# Reshaping a nanobody against a gammaproteobacterial beta family protein

An arginine on a loop, with two histidines following it in the chain, marked one edge of the target site. The rest was largely helical, mixing aspartates and polar residues with hydrophobic side chains. The target was a beta family protein from Gammaproteobacteria, possibly a single domain of it, and the binder was a 114-residue nanobody.

Target sequence: MSQHQYYPQLKWKPAEYESLMLLDQTTLSGFTPIITIPDIDWDYENECYKKSLSSYLSDFGINLAASWKANRPVLLDVKYLDKHGSSRHHPLDMCIQDARVNGKEIIPVVSPAYSQTIYMLFNAT

Starting nanobody: DVQLQESGGGLVQAGGSLRLSCAASGSVSDFYSMGWWRQAPGKEREFVARIYDTGKIDLADSVKGRFTISIDSAENTLALQMNRLKPEDTAVYYCFAIDSNLYWGQGTQVTVSS

Predicted complex (target, then binder):
Amino acid sequence: MSQHQYYPQLKWKPAEYESLMLLDQTTLSGFTPIITIPDIDWDYENECYKKSLSSYLSDFGINLAASWKANRPVLLDVKYLDKHGSSRHHPLDMCIQDARVNGKEIIPVVSPAYSQTIYMLFNAT
Amino acid sequence: DVQLQESGGGLVQAGGSLRLSCAASGSVSDFYSMGWWRQAPGKEREFVARIYDTGKIDLADSVKGRFTISIDSAENTLALQMNRLKPEDTAVYYCFAIDSNLYWGQGTQVTVSS
């Protein structure tokens, strides 16, 4: 018998991720969210992004831990943030490590073509 | 690779103060965030405090108003000032730092006697 898992798509916005904390354990056992972090808003008047990458991602790990109560990893897609990274501050790795420091595991979505059915191995170190 | 080393732990009476330091082999200004976790014997690790490169600070509810976290750029250290210590603060305190990697120190023992 195959295990059935539901993979709902969520944006990393308070209204969506805070809803996860309202789910009971029976519901949680049946799904694993695919979370997409939206791009940082552009400030057209000042011709810059409204937040730095660090400011935008602050609280990510703490909010994930508060919202996702299951012990299973979540799937995370940060493709809209890659352009904001640097040699030492890669958006995906920052999220993975911030989650890990808060006791949560992430499986990265590294290819959109495989996001529905394929897991990437979690980056251990 | 980055190495973190805690110092400043010890034995103190309840109501007392300690200041922990975490020395980094790399520049503290290059981390996305740095902070402290603690673990008492037989218990799960517990978050204590974190500071981001933006200056934003997160504190556990159990330590708010008693602990202060800061970066000393001149000494290249992370500091945790612990005031009004309680026996339940007794634990090994671990420094962590995050860039694209996660680094942990070896821990320093804090013991608060009643």

All structures and outcomes here were computed, and none was checked by experiment. Numbering is sequential along each chain, not by an antibody scheme.

In the starting model, the nanobody's CDR1 and CDR3 converged on that arginine, target R88. CDR2 lay along target residues 54 to 62, while CDR3 and two framework tryptophans gathered around target V101. Each variant was made from the best design so far, the incumbent, and compared with it.

## Y32->L

Y32->L in CDR1 underperformed badly in silico. The tyrosine had rested against target S54, L57 and M94 and hydrogen-bonded to the backbone of L57 and S58. With leucine, no reliable complex emerged. Leucine is hydrophobic but shorter and has no hydroxyl, so the position probably needed the ring, its polar tip or both.

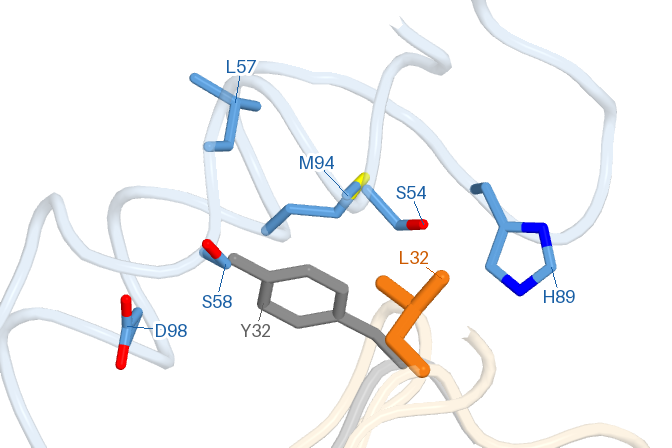
Y32->L, with the old side chain gray, the new one orange and target residues blue, including S54, L57, S58 and M94. The close-ups each come from a single predicted structure, whose polar contacts are dashed; only those that persist from model to model count as bonds in the text.

## K56->S

Predicted binding was far weaker with K56->S in CDR2. The lysine had formed a salt bridge with target D59, and the serine variant could not be placed with confidence. Serine has neither the charge nor the reach of lysine, which suggested that this acidic loop residue needed a positive partner.

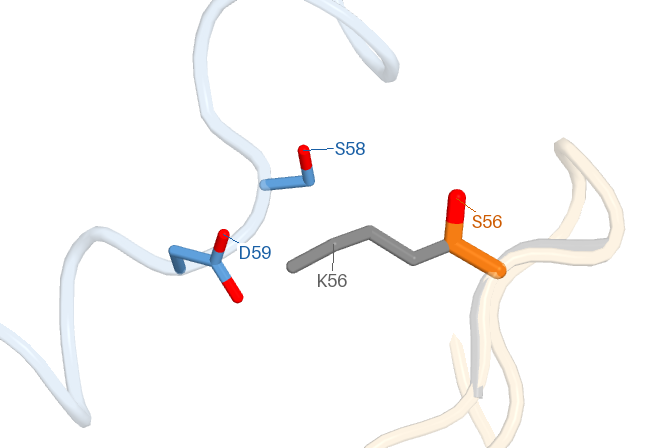
K56->S laid onto the incumbent's pose, beside target S58 and D59.

## R50->F and D53->S

The calculation strongly disfavored the CDR2 pair R50->F and D53->S. The arginine had been salt-bridged to target D98 and the aspartate hydrogen-bonded to target S54. The variant had no dependable pose, and either replacement could have been responsible.

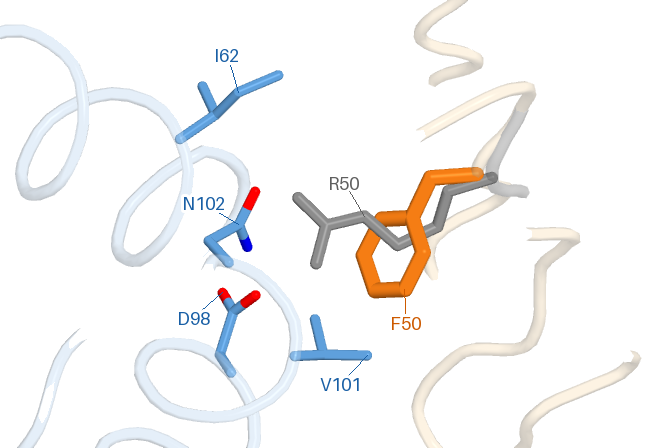
R50->F superimposed on the incumbent's pose, near target I62, D98, V101 and N102.

## R50->V and S100->G

R50->V, combined with S100->G in CDR3, was far inferior by the score, and the docking became uncertain. Valine could not keep the salt bridge to target D98. The serine had touched target D93 and hydrogen-bonded to the backbone of R88 and H90; glycine removes that side chain and tends to loosen a loop. The two effects could not be separated.

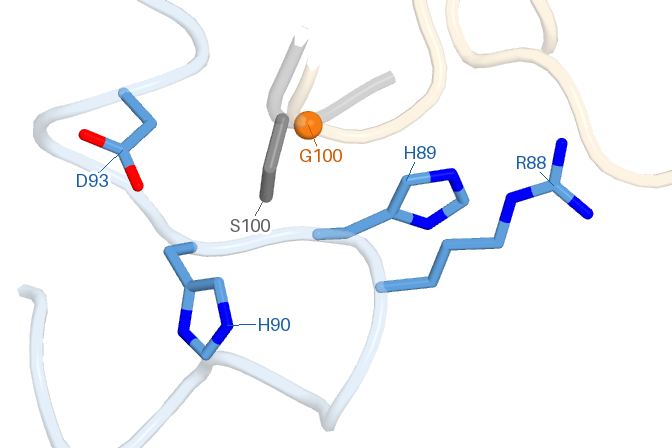
S100->G laid onto the incumbent's pose, with target R88, H89, H90 and D93.

## F31->I

F31->I in CDR1 had a large negative predicted effect, leaving no convincing complex. The phenylalanine had only grazed target R88 and H89, so its contacts did not explain the loss. The ring may have supported the shape of CDR1 in a way that β-branched isoleucine could not.

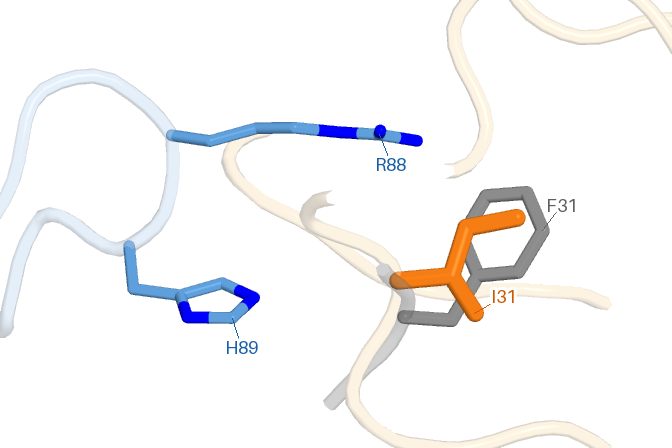
F31->I placed on the incumbent's pose, next to target R88 and H89.

## N101->T

With N101->T in CDR3, predicted binding was weaker. Asparagine and threonine alike merely brushed target Q97, but the neighboring nanobody S100 lost its hydrogen bond to the backbone of target H90. The effect therefore looked indirect, perhaps a small shift of the loop.

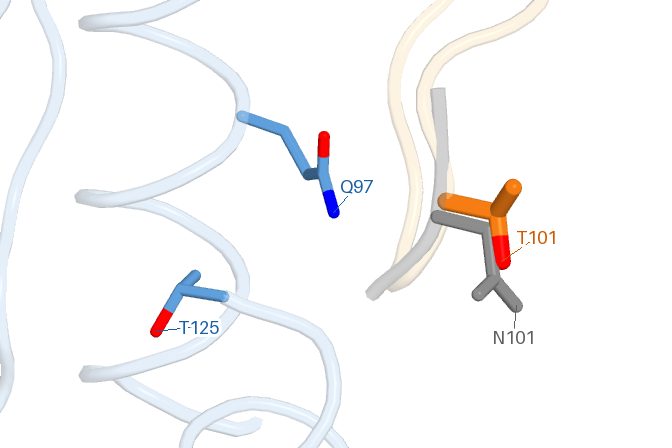
N101->T, with target Q97 and T125.

## D30->S

D30->S in CDR1 underperformed the incumbent in silico. The aspartate had lain against target R88 in a salt bridge, and its backbone had bonded to target H89. Serine offered only a hydrogen bond to R88. Nanobody D99 and S100 also lost polar links to R88, and Y32 slipped off target L57, suggesting that the carboxylate had helped organize this corner.

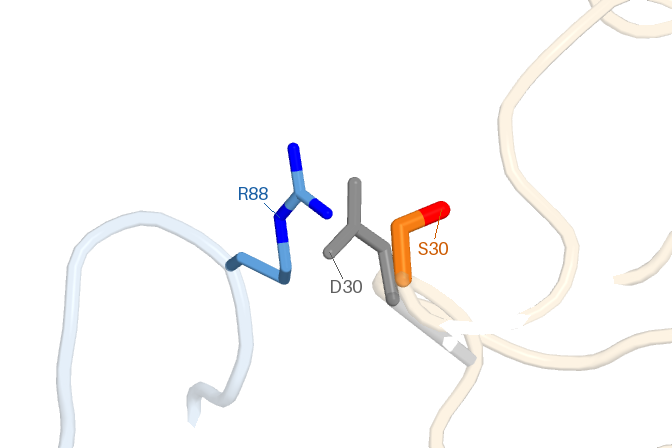
D30->S beside target R88.

## S100->R

The calculation favored S100->R in CDR3. Where serine had bonded to the backbone of the target loop, arginine packed against target H90 and D93, hydrogen-bonded to H90 and formed a salt bridge with D93. Its backbone also bonded to target Q97.

Nanobody D53 gained a hydrogen bond to target H89, although D30 lost its bond to that residue and Y32 its packing on target L57. A long, positive side chain plausibly suited this acidic, polar patch. The variant became the incumbent.

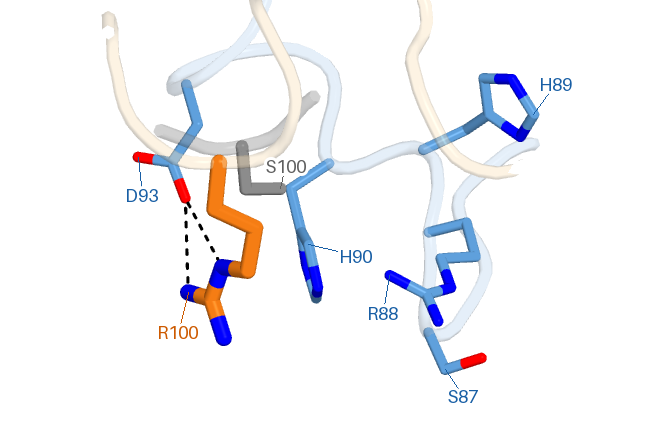
S100->R among target S87, R88, H89, H90 and D93.

## Y32->P and R100->K

Y32->P together with R100->K underperformed by a wide margin in silico and gave no trustworthy pose. Proline removed the ring that had met target S54 and M94, along with the hydroxyl bonded to the L57 backbone. Lysine kept a charge suited to target D93 but lacked the broad guanidinium group. Since position 32 had already proved sensitive, this said little about lysine itself.

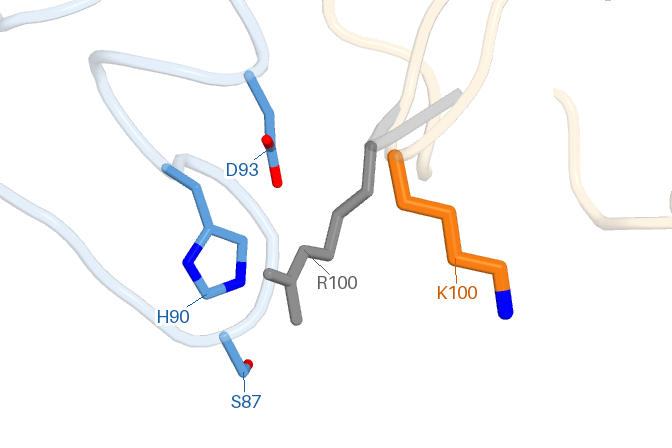
R100->K laid onto the incumbent's pose, with target S87, H90 and D93.

## Y52->F and F96->L

Predicted binding fell steeply with Y52->F in CDR2 and F96->L in CDR3. The tyrosine had rested on target S58 and bonded to the D59 backbone, while F96 had covered target V101. One replacement removed a hydroxyl and the other an aromatic ring, but with no settled pose neither could be singled out.

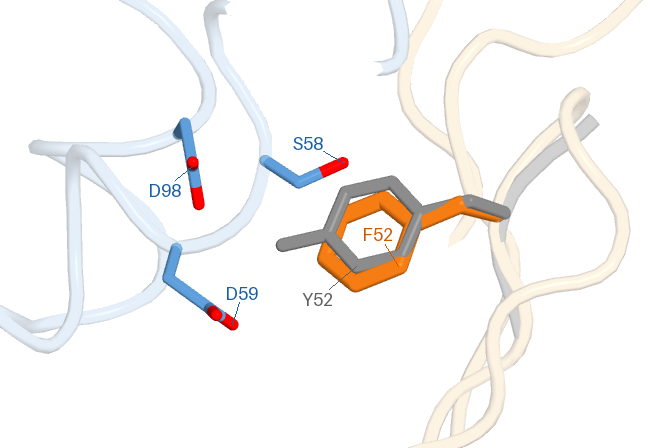
Y52->F superimposed on the incumbent's pose, near target S58, D59 and D98.

## Y52->T and D58->N

The CDR2 pair Y52->T and D58->N scored about level with the incumbent, which stayed. Threonine scarcely reached target S58 and lost the bond to the D59 backbone. Asparagine removed a negative charge close to target D59 and packed against I62. Nanobody R50 switched its salt bridge from target D98 to D59. Gains and losses may have canceled; in this setting, the tyrosine was dispensable.

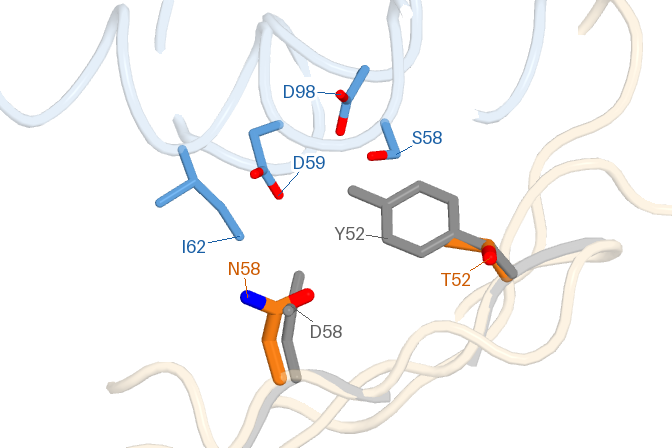
Y52->T and D58->N, with target S58, D59, I62 and D98.

## F96->Y and N101->G

F96->Y with N101->G, both in CDR3, was superior by the score. Tyrosine covered target V101 as phenylalanine had, and glycine, like asparagine, hardly met target Q97. Nanobody R50 even lost its salt bridge to target D98, so the contacts did not account for the gain. The added hydroxyl or a more accommodating backbone might have helped. Both replacements were carried forward.

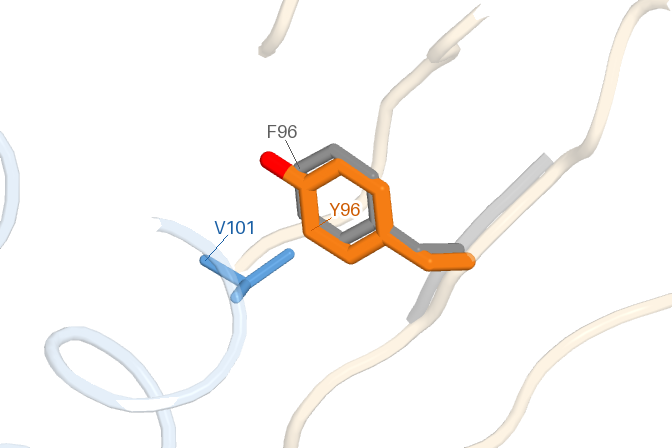
F96->Y against target V101.

## R50->Y and G101->P

R50->Y with G101->P was heavily disfavored by the calculation, and no credible docking remained. Neither original residue had much contact to lose: the arginine now only skimmed target I62 and N102, and the glycine target Q97. A bulky ring may have crowded the interface, or proline may have forced CDR3 out of shape.

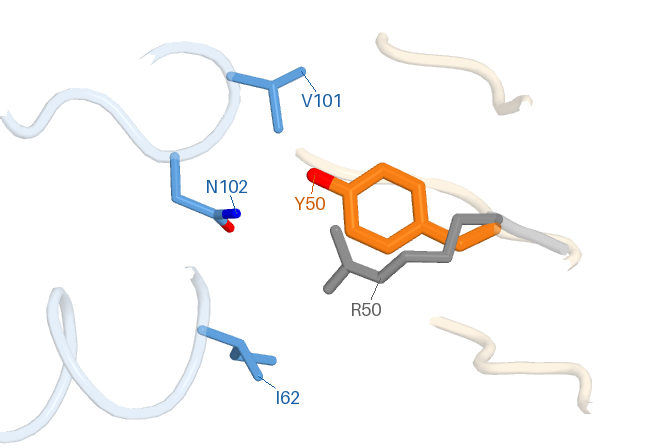
R50->Y laid onto the incumbent's pose, beside target I62, V101 and N102.

## Y32->T and D99->E

The predicted effect of Y32->T plus D99->E in CDR3 was strongly negative, with the nanobody's placement left uncertain. Y32 had been touching target S54, H89 and M94 and bonding to the L57 backbone, whereas D99 no longer had a stable partner. Threonine carries its hydroxyl on a much shorter side chain, making it the likelier cause, though this was not tested separately.

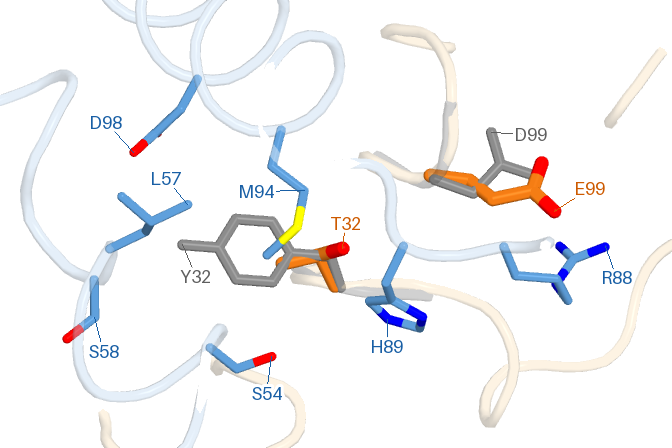
Y32->T and D99->E on the incumbent's pose, with target S54, L57, R88, H89 and M94.

## D30->W and D99->S

D30->W and D99->S together made predicted binding much weaker and yielded no reliable pose. D30 had still lain against target R88, while D99 had no lasting contact. The pair removed both negative charges near that arginine and introduced a large indole, so either lost attraction or crowding could have been at work.

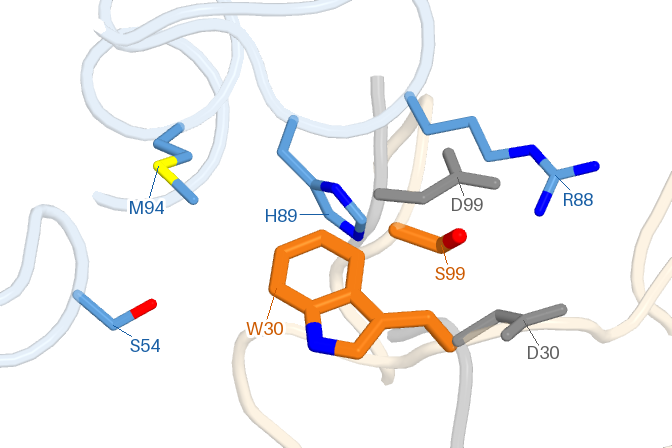
D30->W and D99->S, with target S54, R88, H89 and M94.

## D53->S and R100->S

D53->S, paired with the reversion R100->S, was far inferior by the score. Serine 53 gave up the hydrogen bonds to target S54 and H89. Serine 100 recovered its old bonds to the backbone of target R88 and H90 but lost the salt bridge to D93. Nanobody L102 came away from the target's own R100, and W104 from target V101.

Contacts gained by nanobody D30, Y32 and Y52 evidently did not compensate. The result fitted the earlier advantage of arginine, although D53->S may have contributed.

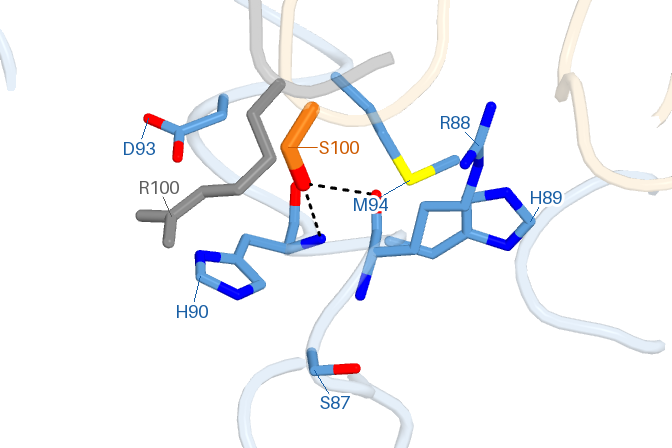
R100->S near target S87, R88, H89, H90 and D93.

## D58->N and D99->Y

D58->N with D99->Y outperformed the incumbent in silico. Asparagine turned a like-charge encounter with target D59 into a hydrogen bond. Tyrosine replaced an idle aspartate and packed against target R88, as aromatic rings often do with arginine.

Elsewhere, nanobody Y52 gained a hydrogen bond to target D98, D30 regained its bond to target H89, and nanobody R100 traded its bond to target H90 for one to the S87 backbone. Nanobody D53 lost its link to target H89, and W37 its packing on target N102. Both replacements made chemical sense, but neither was tried alone. This variant took over as incumbent.

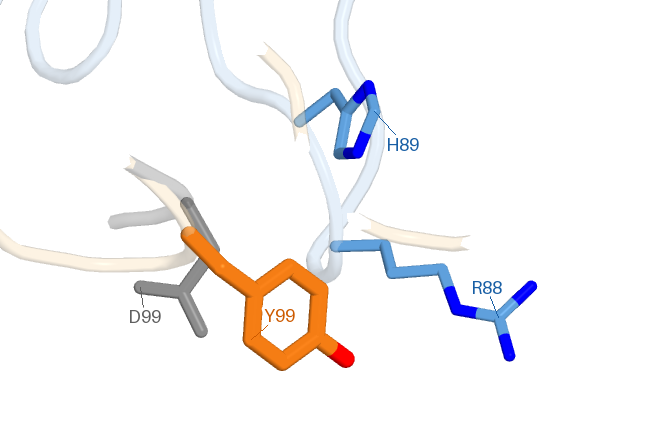
D99->Y beside target R88 and H89.

## R50->Q and G101->I

R50->Q with G101->I left predicted binding essentially unchanged, and the incumbent was kept. Glutamine lost the arginine's hydrogen bond to target N102. Isoleucine packed against target Q97, where glycine had instead made a backbone bond to target D93. Nanobody R100 recovered its salt bridge with D93, but Y99 left target R88, among other exchanges. Neither a positive charge at 50 nor glycine at 101 appeared essential.

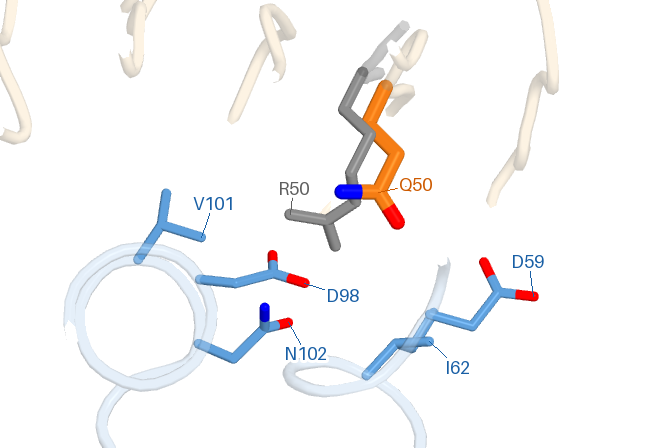
R50->Q, with target D59, I62, D98, V101 and N102.

## Y32->H and L102->E

The calculation strongly disfavored Y32->H combined with L102->E in CDR3, finding no secure pose. Histidine is aromatic but probably too short to reproduce the tyrosine's bonds to the backbone of target L57 and S58. Glutamate put a charge where leucine had packed against target Q97, R100 and V101. Either replacement could have been enough.

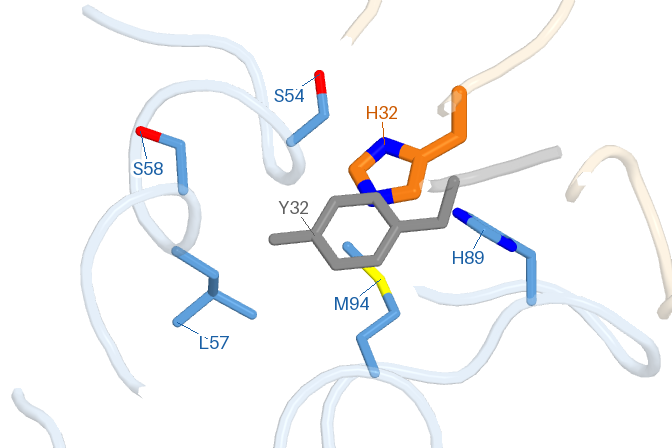
Y32->H among target S54, L57, S58, H89 and M94.

## The best design

The best design was the one that introduced D58->N and D99->Y, and it also carried F96->Y, S100->R and N101->G. It was far superior to the start by the score, with a confidently predicted interface.

Final nanobody: DVQLQESGGGLVQAGGSLRLSCAASGSVSDFYSMGWWRQAPGKEREFVARIYDTGKINLADSVKGRFTISIDSAENTLALQMNRLKPEDTAVYYCYAIYRGLYWGQGTQVTVSS

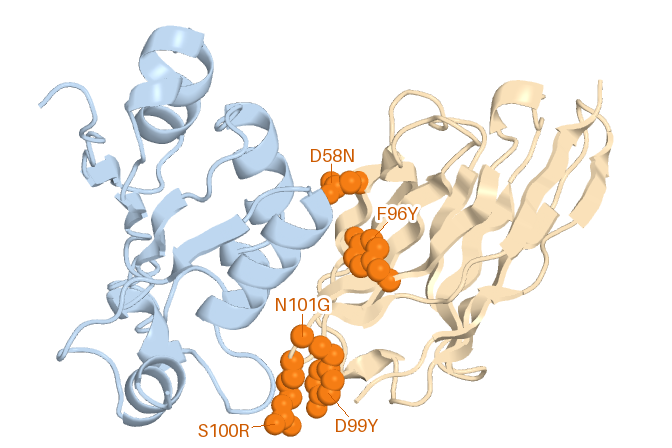
The whole final complex, with the target pale blue, the nanobody pale orange and the side chains that differ from the start as orange spheres.

## What this target wants from a binder

The clearest predicted preferences came from single replacements. They favored tyrosine at nanobody position 32, against target S54 and M94 and the L57 and S58 backbone; lysine at 56, facing target D59; and aspartate at 30, facing target R88. Phenylalanine at 31 was preferred to isoleucine despite its slight contact. Arginine at 100 was favored over serine, though its partners shifted: in the final model it met target S87, R88 and D93 without the earlier salt bridge.

Paired replacements gave softer evidence. The predictions favored neutral asparagine at 58 beside target D59 together with tyrosine at 99 against target R88, and tyrosine at 96 together with glycine at 101. Target V101 remained enclosed by nanobody W37, Y96, I98 and L102, which argued for aromatic or aliphatic side chains there. Positions 50, 52 and 101 allowed some variation.

The predictions argued most directly against shrinking Y32, swapping F31 for isoleucine, or removing the charge at 30 or 56. Aromatic rings at 50, serine at 53, proline at 101 and glutamate at 102 also called for caution, although each was disfavored only in combination with another replacement.